Q: The target is redox-active disulfide protein 1 from Ferroglobus placidus: MKFLMNNKSIFTDFDKTDKMLYIPPLEVKMEVRKMVVIKLLTSPTCPYCPRAREVLRKFAQERDDVIVVELSVTTEEGLKEAMKYGISGVPAIIINDRYVLLGVPRIEELRRLVEEAKGVIA

The starting binder is a nanobody, numbered sequentially along its chain: QVQLQESGGGLVQAGGSLRLSCAASGSISSDNFMGWYRQAPGKEREFVAAITSEGTTAYADSVKGRFTISRDNAKNTVYLQMNSLKPEDTAVYYCAVIVLGYGGARYWGQGTQVTVSS

A model of the two together, with the target as the first chain:
């Protein structure tokens, strides 16, 4: 195994209940906040996808303005996203249908891009 | 290195049909997607349809129901059957092969013109 060992893709779905989807009381009536959707593209045999998933889980736990959705590229929706953004490797992270990161993301990059995405939405 | 050879484009009346083909040669791992993008003058290249080696398909909303993608894995060839063509389908259609992996690659064909007249 080597990595040179390239990541090979095969798909894993996440159970939504593992998620970082969380619905705090403040969504009920008082928000003007902007939500950022992060899509994590994965495949079942991708050796680095578990690490990317864990980074995103921790990132979303520390905040209330991010929803993470995992999409396997073996599904129609994941394939559509991969082709739409020209993605040729996994893990890949798509932020608000605008920014693409390839590989395991760093938390600092995620923070910066989420704030940029919130500014562009306006 | 992968080379792609496209064929099947041309001029057709609105409501008509065309079938595009793209044969891939060279070394390709078994984990790949094949598909089609298109680019109209003055617009960005957009996704049209894709198919995995296991047969999962995806389509852009603007073509779903009218276009059908298929592939022959033994020949490394992808096909796009385009029915009920509209003038807004006019574009250069590019075949793409995406080889997944760390350092994975995307290969493009040279493009084939499709022109749909009213």
């Amino acid at each position: 195994m080597k990595f040179l060992m390239n990541n090979k893709s095969i798909f894993t779905d996440f159970d939504k209940t593992d998620k970082m989807l969380y619905i705090p009381p403040l969504e009920v009536k008082m928000e003007v906040r902007k939500m950022v959707v992060i899509k994590l593209l994965t495949s079942p045999t991708c050796p680095y996808c578990p690490r990317a998933r864990e980074v995103l889980r921790k990132f979303a736990q520390e905040r209330d303005d991010v929803i993470v959705v995992e999409l396997s590229v073996t599904t129609e929706e994941g394939l559509k996203e991969a082709m739409k953004y020209g993605i040729s490797g996994v893990p890949a992270i798509i932020i608000n249908d605008r920014y693409v990161l390839l590989g395991v993301p760093r938390i600092e990059e995620l923070r910066r891009l989420v704030e940029e995405a919130k500014g562009v939405i306006a | 290195q992968v080379q792609l050879q496209e064929s099947g484009g041309g001029l057709v009346q609105a409501g008509g049909s065309l079938r595009l083909s793209c044969a891939a040669s060279g070394s390709i791992s078994s984990d790949n997607f094949m598909g089609w993008y298109r680019q109209a003058p003055g617009k960005e290249r957009e996704f049209v349809a894709a198919i995995t080696s296991e047969g999962t398909t995806a389509y852009a909303d603007s073509v779903k129901g009218r276009f059908t993608i298929s592939r022959d894995n033994a020949k490394n060839t992808v096909y796009l059957q385009m029915n009920s063509l509209k003038p807004e389908d006019t574009a250069v259609y590019y075949c793409a092969v995406i080889v997944l992996g760390y350092g994975g690659a995307r290969y493009w064909g040279q493009g084939t013109q499709v022109t749909v007249s009213s």

A: All the structures here are computer models, and the effects on binding are predicted from them rather than measured.

Q: What do Phe33Met, Thr52Ile and Gly101His do for the binder?

A: Together they are expected to leave affinity about the same, so the starting design remains the current lead. In CDR1, Met33 keeps the phenylalanine's contacts with target Val73 and Leu79 but misses Met83. In CDR2, Ile52 adds target Thr74 to its contact with Leu79. In CDR3, His101 finds no lasting partner, where glycine grazes target Ser88 and Gly89. The gains and losses may cancel.

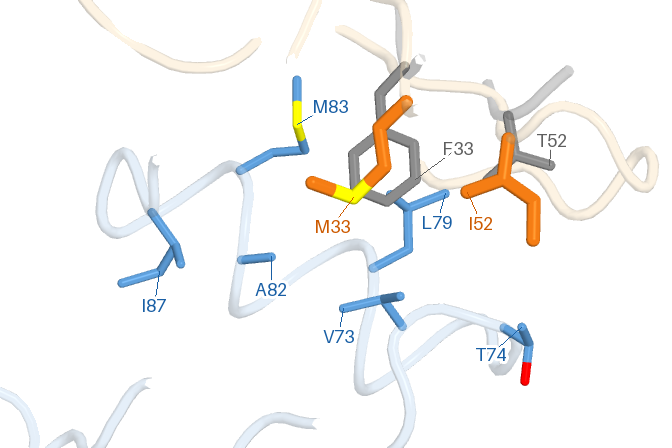
Phe33Met and Thr52Ile near target Val73, Thr74, Leu79 and Met83, with old side chains gray, new ones orange and target residues blue. Only one of the repeated predictions is pictured each time, with dashes for its possible hydrogen bonds; some don't hold up in repeat predictions, and the text doesn't count them.

Q: What about Thr56Ser in CDR2?

A: That is expected to reduce affinity. Serine preserves the hydrogen bond to the backbone of target Thr74 but loses the packing against Thr75, which suggests that threonine's methyl group does useful work.

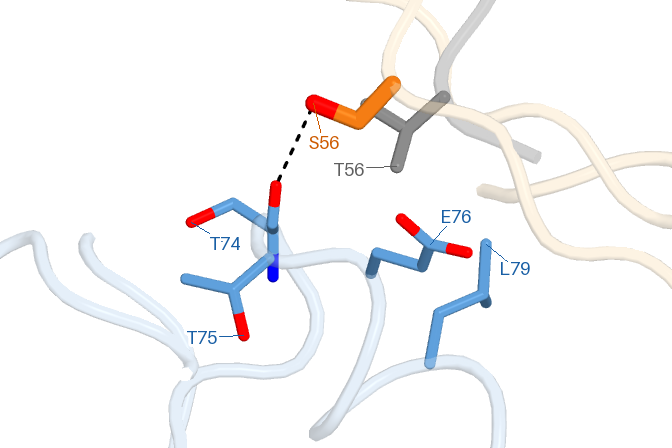
Thr56Ser beside target Thr74, Thr75 and Glu76.

Q: And Tyr102Ser in CDR3?

A: Predicted affinity hardly moves, and the substitution is not kept. Tyrosine only brushes target Tyr48 and serine has no stable contact, so there seems little to lose.

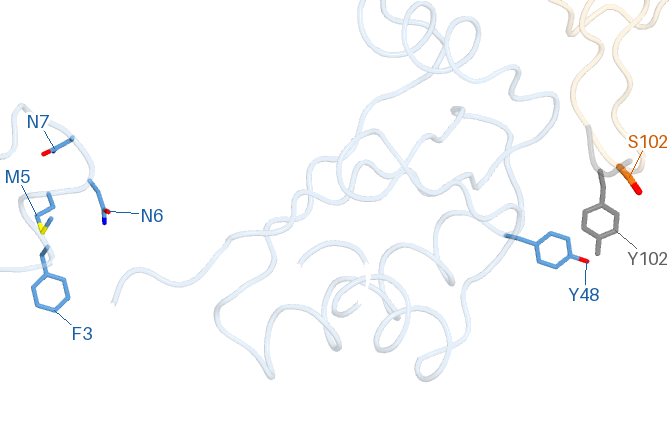
Tyr102Ser with target Tyr48 and Asn7.

Q: How does Ala58Ile fare alongside Gly103Trp?

A: The pair is expected to reduce affinity. In CDR2, Ile58 adds target Met83 to alanine's contacts with Leu79 and Lys80, while CDR3's Trp103 gains just a light touch on target Ser88 and Gly89. However, the framework's salt bridges disappear: binder Asp61 to target Lys80, and binder Lys64 to target Glu76. Added bulk may displace those charge pairs, though neither substitution is isolated.

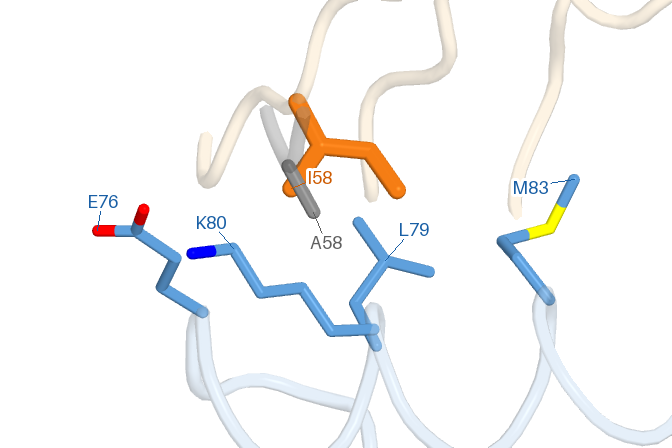
Ala58Ile among target Glu76, Leu79, Lys80 and Met83.

Q: What happens with Arg106Tyr in CDR3?

A: It is expected to enhance affinity, and this variant becomes the current lead. Arginine rests only against target Gly86. Tyrosine spreads across target Met83, Gly86, Ile87 and Ser88 and hydrogen-bonds to the Ile87 backbone. A flat ring with a polar tip plausibly suits this spot, where a helix gives way to a loop with accessible backbone.

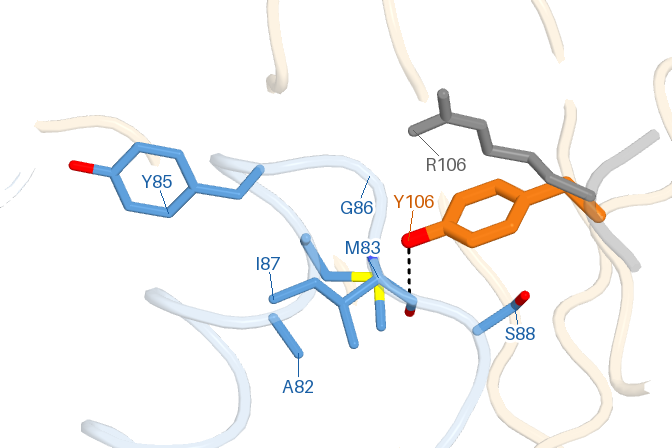
Arg106Tyr against target Met83, Gly86, Ile87 and Ser88.

Q: From there, what do Thr56Gln and Tyr106Trp do?

A: They are expected to reduce affinity sharply. The variant has no reliable placement on the target, so its contacts cannot be read. Both replaced residues hydrogen-bond to target backbone, at Thr74 and Ile87 respectively, and either substitution could be responsible.

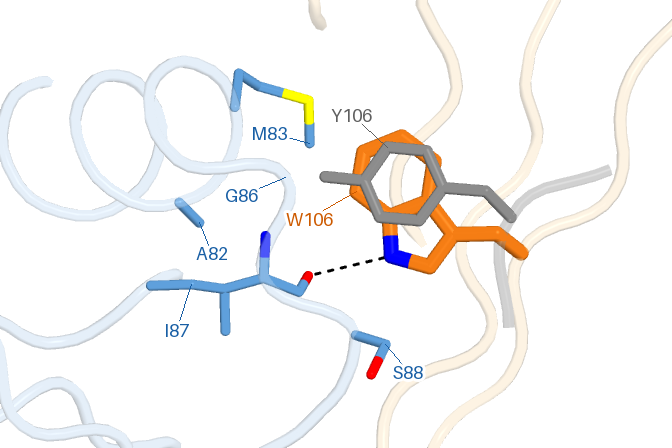
Tyr106Trp near target Met83, Gly86, Ile87 and Ser88.

Q: How about Ile98Trp, Leu100Ile and Tyr106Leu, all in CDR3?

A: A large reduction in affinity is expected. Trp98 reaches beyond isoleucine's partner, target Met83, to Val73, Ala82, Ile87 and Ser88, and bonds to the target backbone. But Ile100 loses target Val73 and Ser88, Leu106 retains only target Gly86, and binder Gly101 and Gly104 lose their backbone hydrogen bonds to target Ser88. One residue's gains apparently cannot repay losses across the loop.

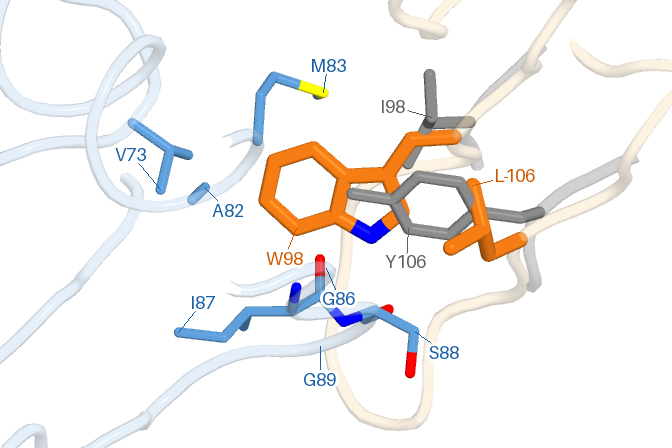
Ile98Trp and Tyr106Leu with target Val73, Met83, Gly86 and Ser88.

Q: What does Gly104Thr do alone?

A: This single CDR3 substitution is expected to reduce affinity greatly. Glycine's backbone hydrogen-bonds to target Ser88, whereas the threonine variant gives no trustworthy bound arrangement. The loop may need a backbone shape that glycine adopts easily, or may lack room for a branched side chain.

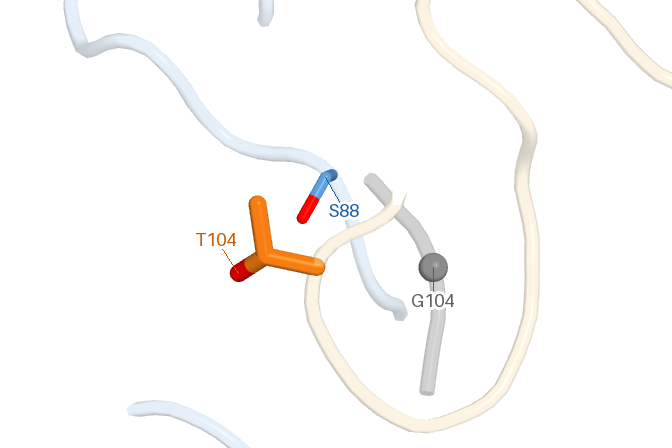
Gly104Thr near target Ser88, with the variant laid onto the earlier design's pose.

Q: And Phe33Leu with Leu100Phe?

A: This step is expected to reduce affinity. Phe100 contacts target Ala82, Met83, Ile87 and Ser88, where leucine meets Val73 and Ser88. Meanwhile, binder Leu33 gives up target Val73 and Met83, keeping only Leu79. The step alone cannot separate their effects.

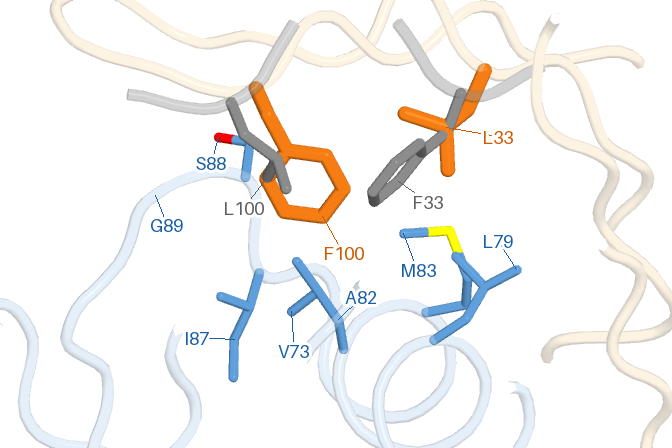
Leu100Phe and Phe33Leu around target Val73, Leu79, Met83 and Ser88.

Q: What comes of Phe33Ala, Thr56Pro and Ile98Leu?

A: They are expected to reduce affinity severely, and the modelled complex is too uncertain to interpret. In the current lead, binder Phe33 and Ile98 both touch target Met83, and binder Thr56 bonds to target Thr74. Proline removes a hydroxyl and constrains the backbone, making it a plausible but unproven cause.

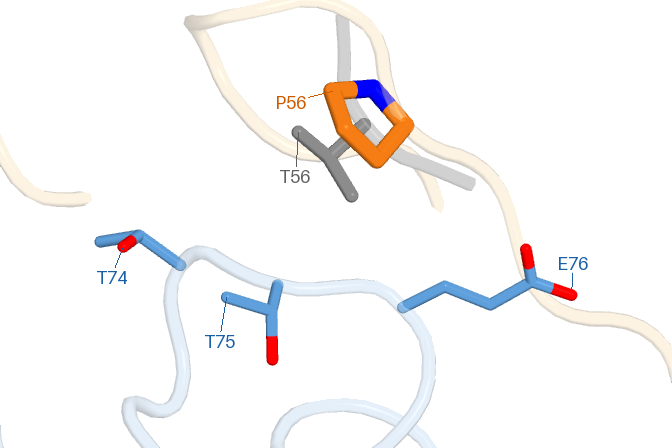
Thr56Pro beside target Thr74, Thr75 and Glu76.

Q: What about Val99Ile in CDR3?

A: Affinity is expected to stay about level, and the current lead is unchanged. Either side chain merely skims target Ser88. Binder Thr56 loses its contact with target Glu76 at no evident cost.

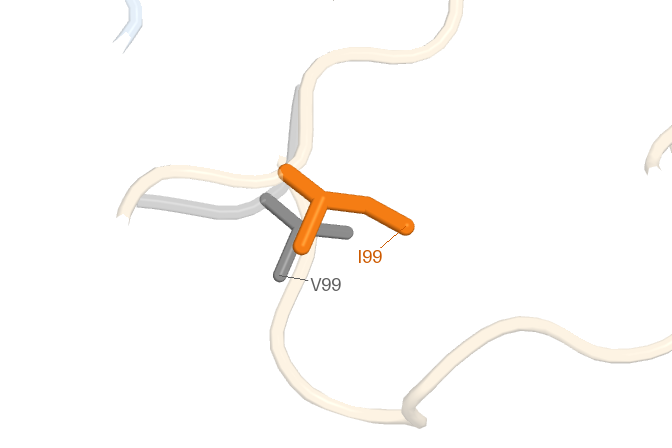
Val99Ile, with no target residue close enough to be drawn.

Q: And Val99Ile together with Leu100Phe?

A: This combination is expected to enhance affinity, and both substitutions enter the current lead. Ile99 stays peripheral, while Phe100 keeps target Val73 and Ser88 and adds Ala82, Met83 and Ile87. The backbone of binder Ala105 also gains a hydrogen bond to target Ser88. Since Val99Ile alone changes little, the ring probably drives the gain by filling this largely hydrophobic patch. Its earlier pairing may suffer from Leu33 or from lacking Ile99.

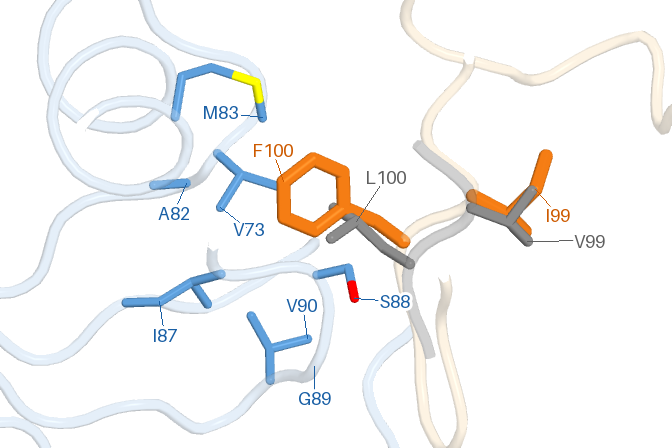
Leu100Phe and Val99Ile with target Val73, Ala82, Met83, Ile87 and Ser88.

Q: How do Thr52Leu, Ile99Thr and Gly104Ala turn out?

A: They are expected to reduce affinity steeply, and no dependable binding geometry emerges. In the current lead, Thr52 lies against target Leu79, while binder Ile99 grazes target Ser88 and binder Gly104 bonds to it. Losing that glycine is a reasonable suspect, given Gly104Thr, but the other substitutions may contribute.

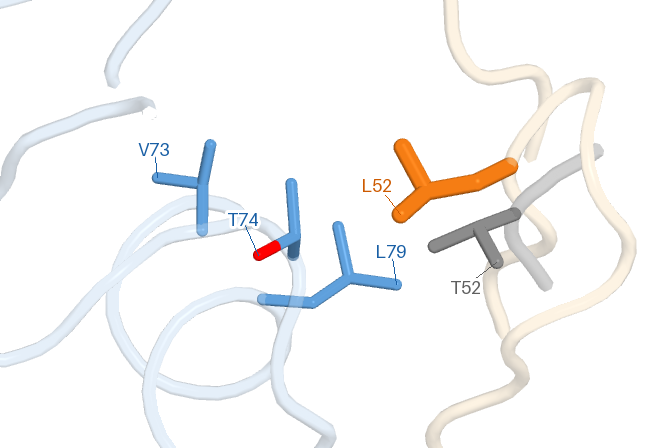
Thr52Leu near target Val73, Thr74 and Leu79.

Q: What does Ser53Tyr do in CDR2?

A: No real change in affinity is expected, so serine stays. Neither residue holds a contact with the target, leaving the ring with no apparent role.

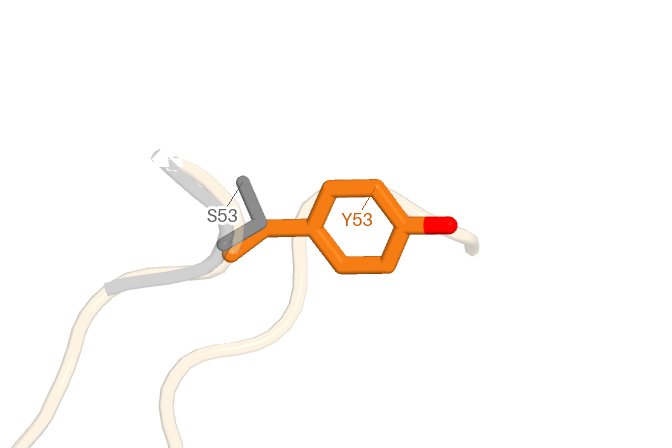
Ser53Tyr, with no target residue near enough to show.

Q: What of Gly101Phe, Tyr102Phe and Ala105Gln in CDR3?

A: They are expected to leave affinity much as it is, and none is carried forward. Binder positions 101 and 105 still hydrogen-bond to target Ser88 through their backbones, which may explain why new side chains are tolerated. Phe102, like tyrosine, only brushes target Tyr48, adding a faint touch on Val90.

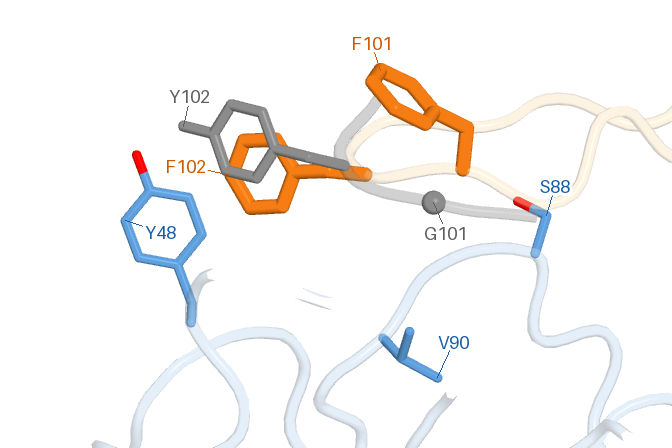
Gly101Phe and Tyr102Phe near target Tyr48, Ser88 and Val90.

Q: What happens with Phe33Ala, Ala50Gly and Glu54Gly?

A: The set is expected to enhance affinity, and all three join the current lead. Ala33 gives up phenylalanine's packing against target Val73 and Leu79, just grazing the latter. In CDR2, Gly50 loosens its contact with target Leu79 and Met83, and binder position 54 has no steady partner before or after. Elsewhere, binder Asp31 now nestles against target Thr45, hydrogen-bonding to its side chain and backbone. Smaller residues may let CDR1 settle differently, but similar Asp31 bonds also appear in Ala58Ile with Gly103Trp, so the contacts do not fully explain the gain.

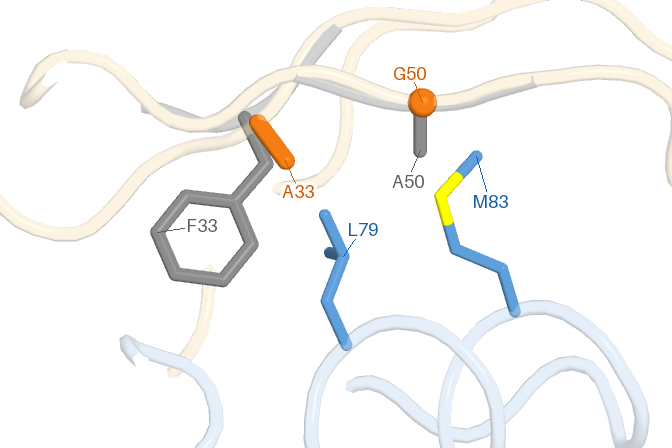
Phe33Ala and Ala50Gly near target Leu79 and Met83, with the old binder laid onto the new pose.

Q: And Gly50Glu, Gly101Leu and Tyr106Asp?

A: These are expected to reduce affinity drastically, and the binder adopts a different pose. Glu50 bonds to target Ser43 and Thr45, away from glycine's neighbours Leu79 and Met83. Binder Leu101 meets target Tyr48 but loses the bond to Ser88. Asp106 keeps only target Gly86, forfeiting tyrosine's bonds to the Ala82 and Ile87 backbones. Charge beside the hydrophobic patch and loss of the ring could both disfavor the earlier pose.

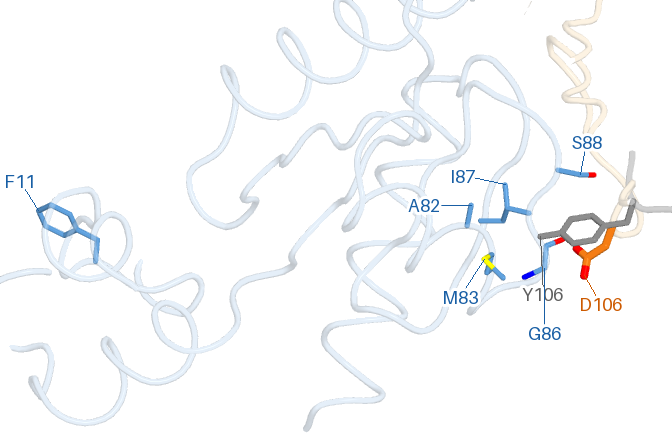
Tyr106Asp with target Ala82, Gly86, Ile87 and Ser88.

Q: How do Gly50Phe, Thr57Lys and Ala58Ser fare in CDR2?

A: Reduced affinity is expected. Phe50 presses against target Met83, binder Lys57 remains marginal, and binder Ser58 trades target Leu79 and Lys80 for a hydrogen bond and packing with Glu76. Binder Tyr37 also loses its hold on target Met83, as does binder Thr52 on target Leu79. The new contacts seem a poor exchange for that fit along the helix.

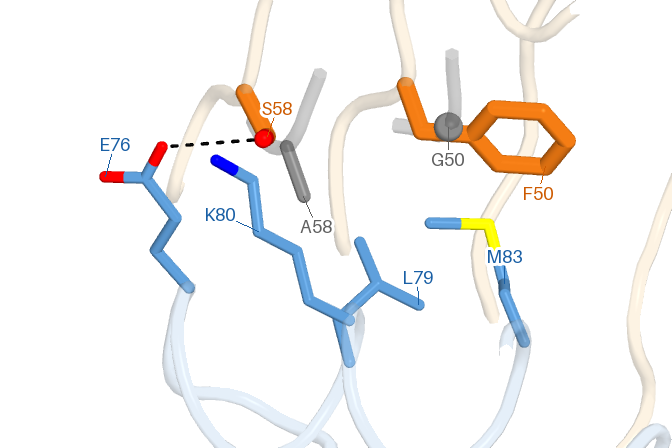
Ala58Ser and Gly50Phe along target Glu76, Leu79, Lys80 and Met83.

Q: What about Ala58Tyr with Tyr106Thr?

A: The two are expected to reduce affinity. Tyr58 adds target Glu76 to its contacts with Leu79 and Lys80, but the salt bridges from binder Asp61 and Lys64 vanish, as in the Ile58 variant. Thr106 retains only a slight touch on target Ser88, without tyrosine's hydrogen bonds. Either loss could account for the result.

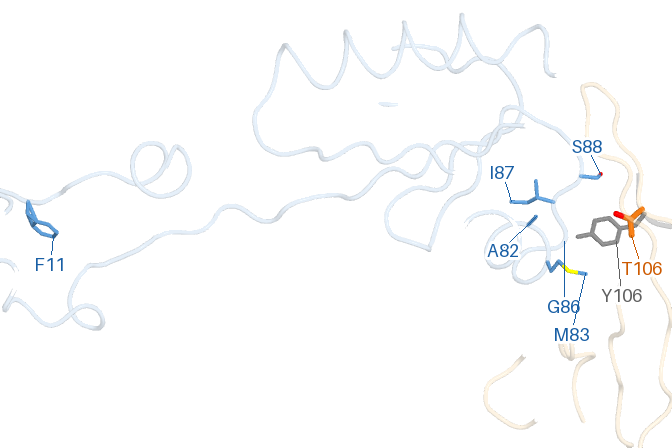
Tyr106Thr near target Ala82, Gly86, Ile87 and Ser88.

Q: Which design comes out best overall?

A: It is the one carrying Phe33Ala, Ala50Gly, Glu54Gly, Val99Ile, Leu100Phe and Arg106Tyr. Together these are expected to enhance affinity greatly over the start, and the interface is predicted with confidence.

Its sequence is: QVQLQESGGGLVQAGGSLRLSCAASGSISSDNAMGWYRQAPGKEREFVAGITSGGTTAYADSVKGRFTISRDNAKNTVYLQMNSLKPEDTAVYYCAVIIFGYGGAYYWGQGTQVTVSS

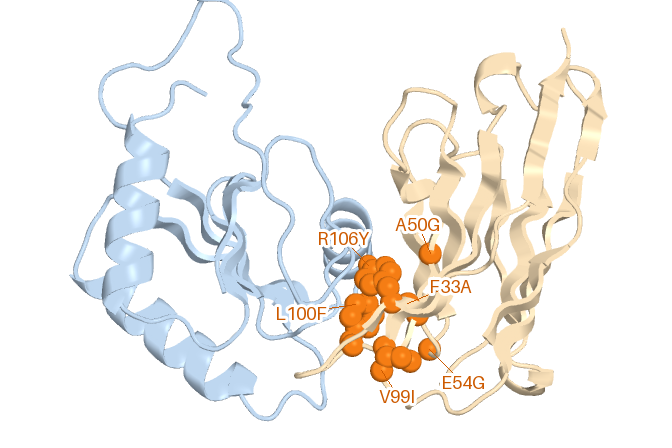
The whole final complex, with the target pale blue, the binder pale orange and side chains that differ from the start as orange spheres.

Q: So what does this target want from a binder?

A: The predictions favor aromatic CDR3 side chains where the target's helix meets the following loop. Binder Phe100 covers target Val73, Leu79, Ala82 and Ser88, while binder Tyr106 lies along target Gly86 to Ser88 and bonds to the Ala82 and Ile87 backbones. The backbones of binder residues 101, 104 and 105 hold target Ser88, with glycine favored at 104.

Along the helix, the models favor binder Tyr37, Phe47 and Ile98 around target Met83, and a small Ala58 in the binder beside its salt bridges from Asp61 and Lys64 to target Lys80 and Glu76. Binder Thr56 offers both hydrogen bonding and packing at target Thr74 and Thr75, and binder Asp31 engages target Thr45. Small residues at binder positions 33, 50 and 54 are favored as a group, their separate contributions unknown.

The predictions argue against replacing binder Gly104 or trimming Thr56. Less directly, because the evidence comes from combined substitutions, they disfavor bulk at 58, a large or charged residue at 50, and giving up Tyr106. Extra contacts at one position tend not to help when they cost the hydrogen bonds and salt bridges around it.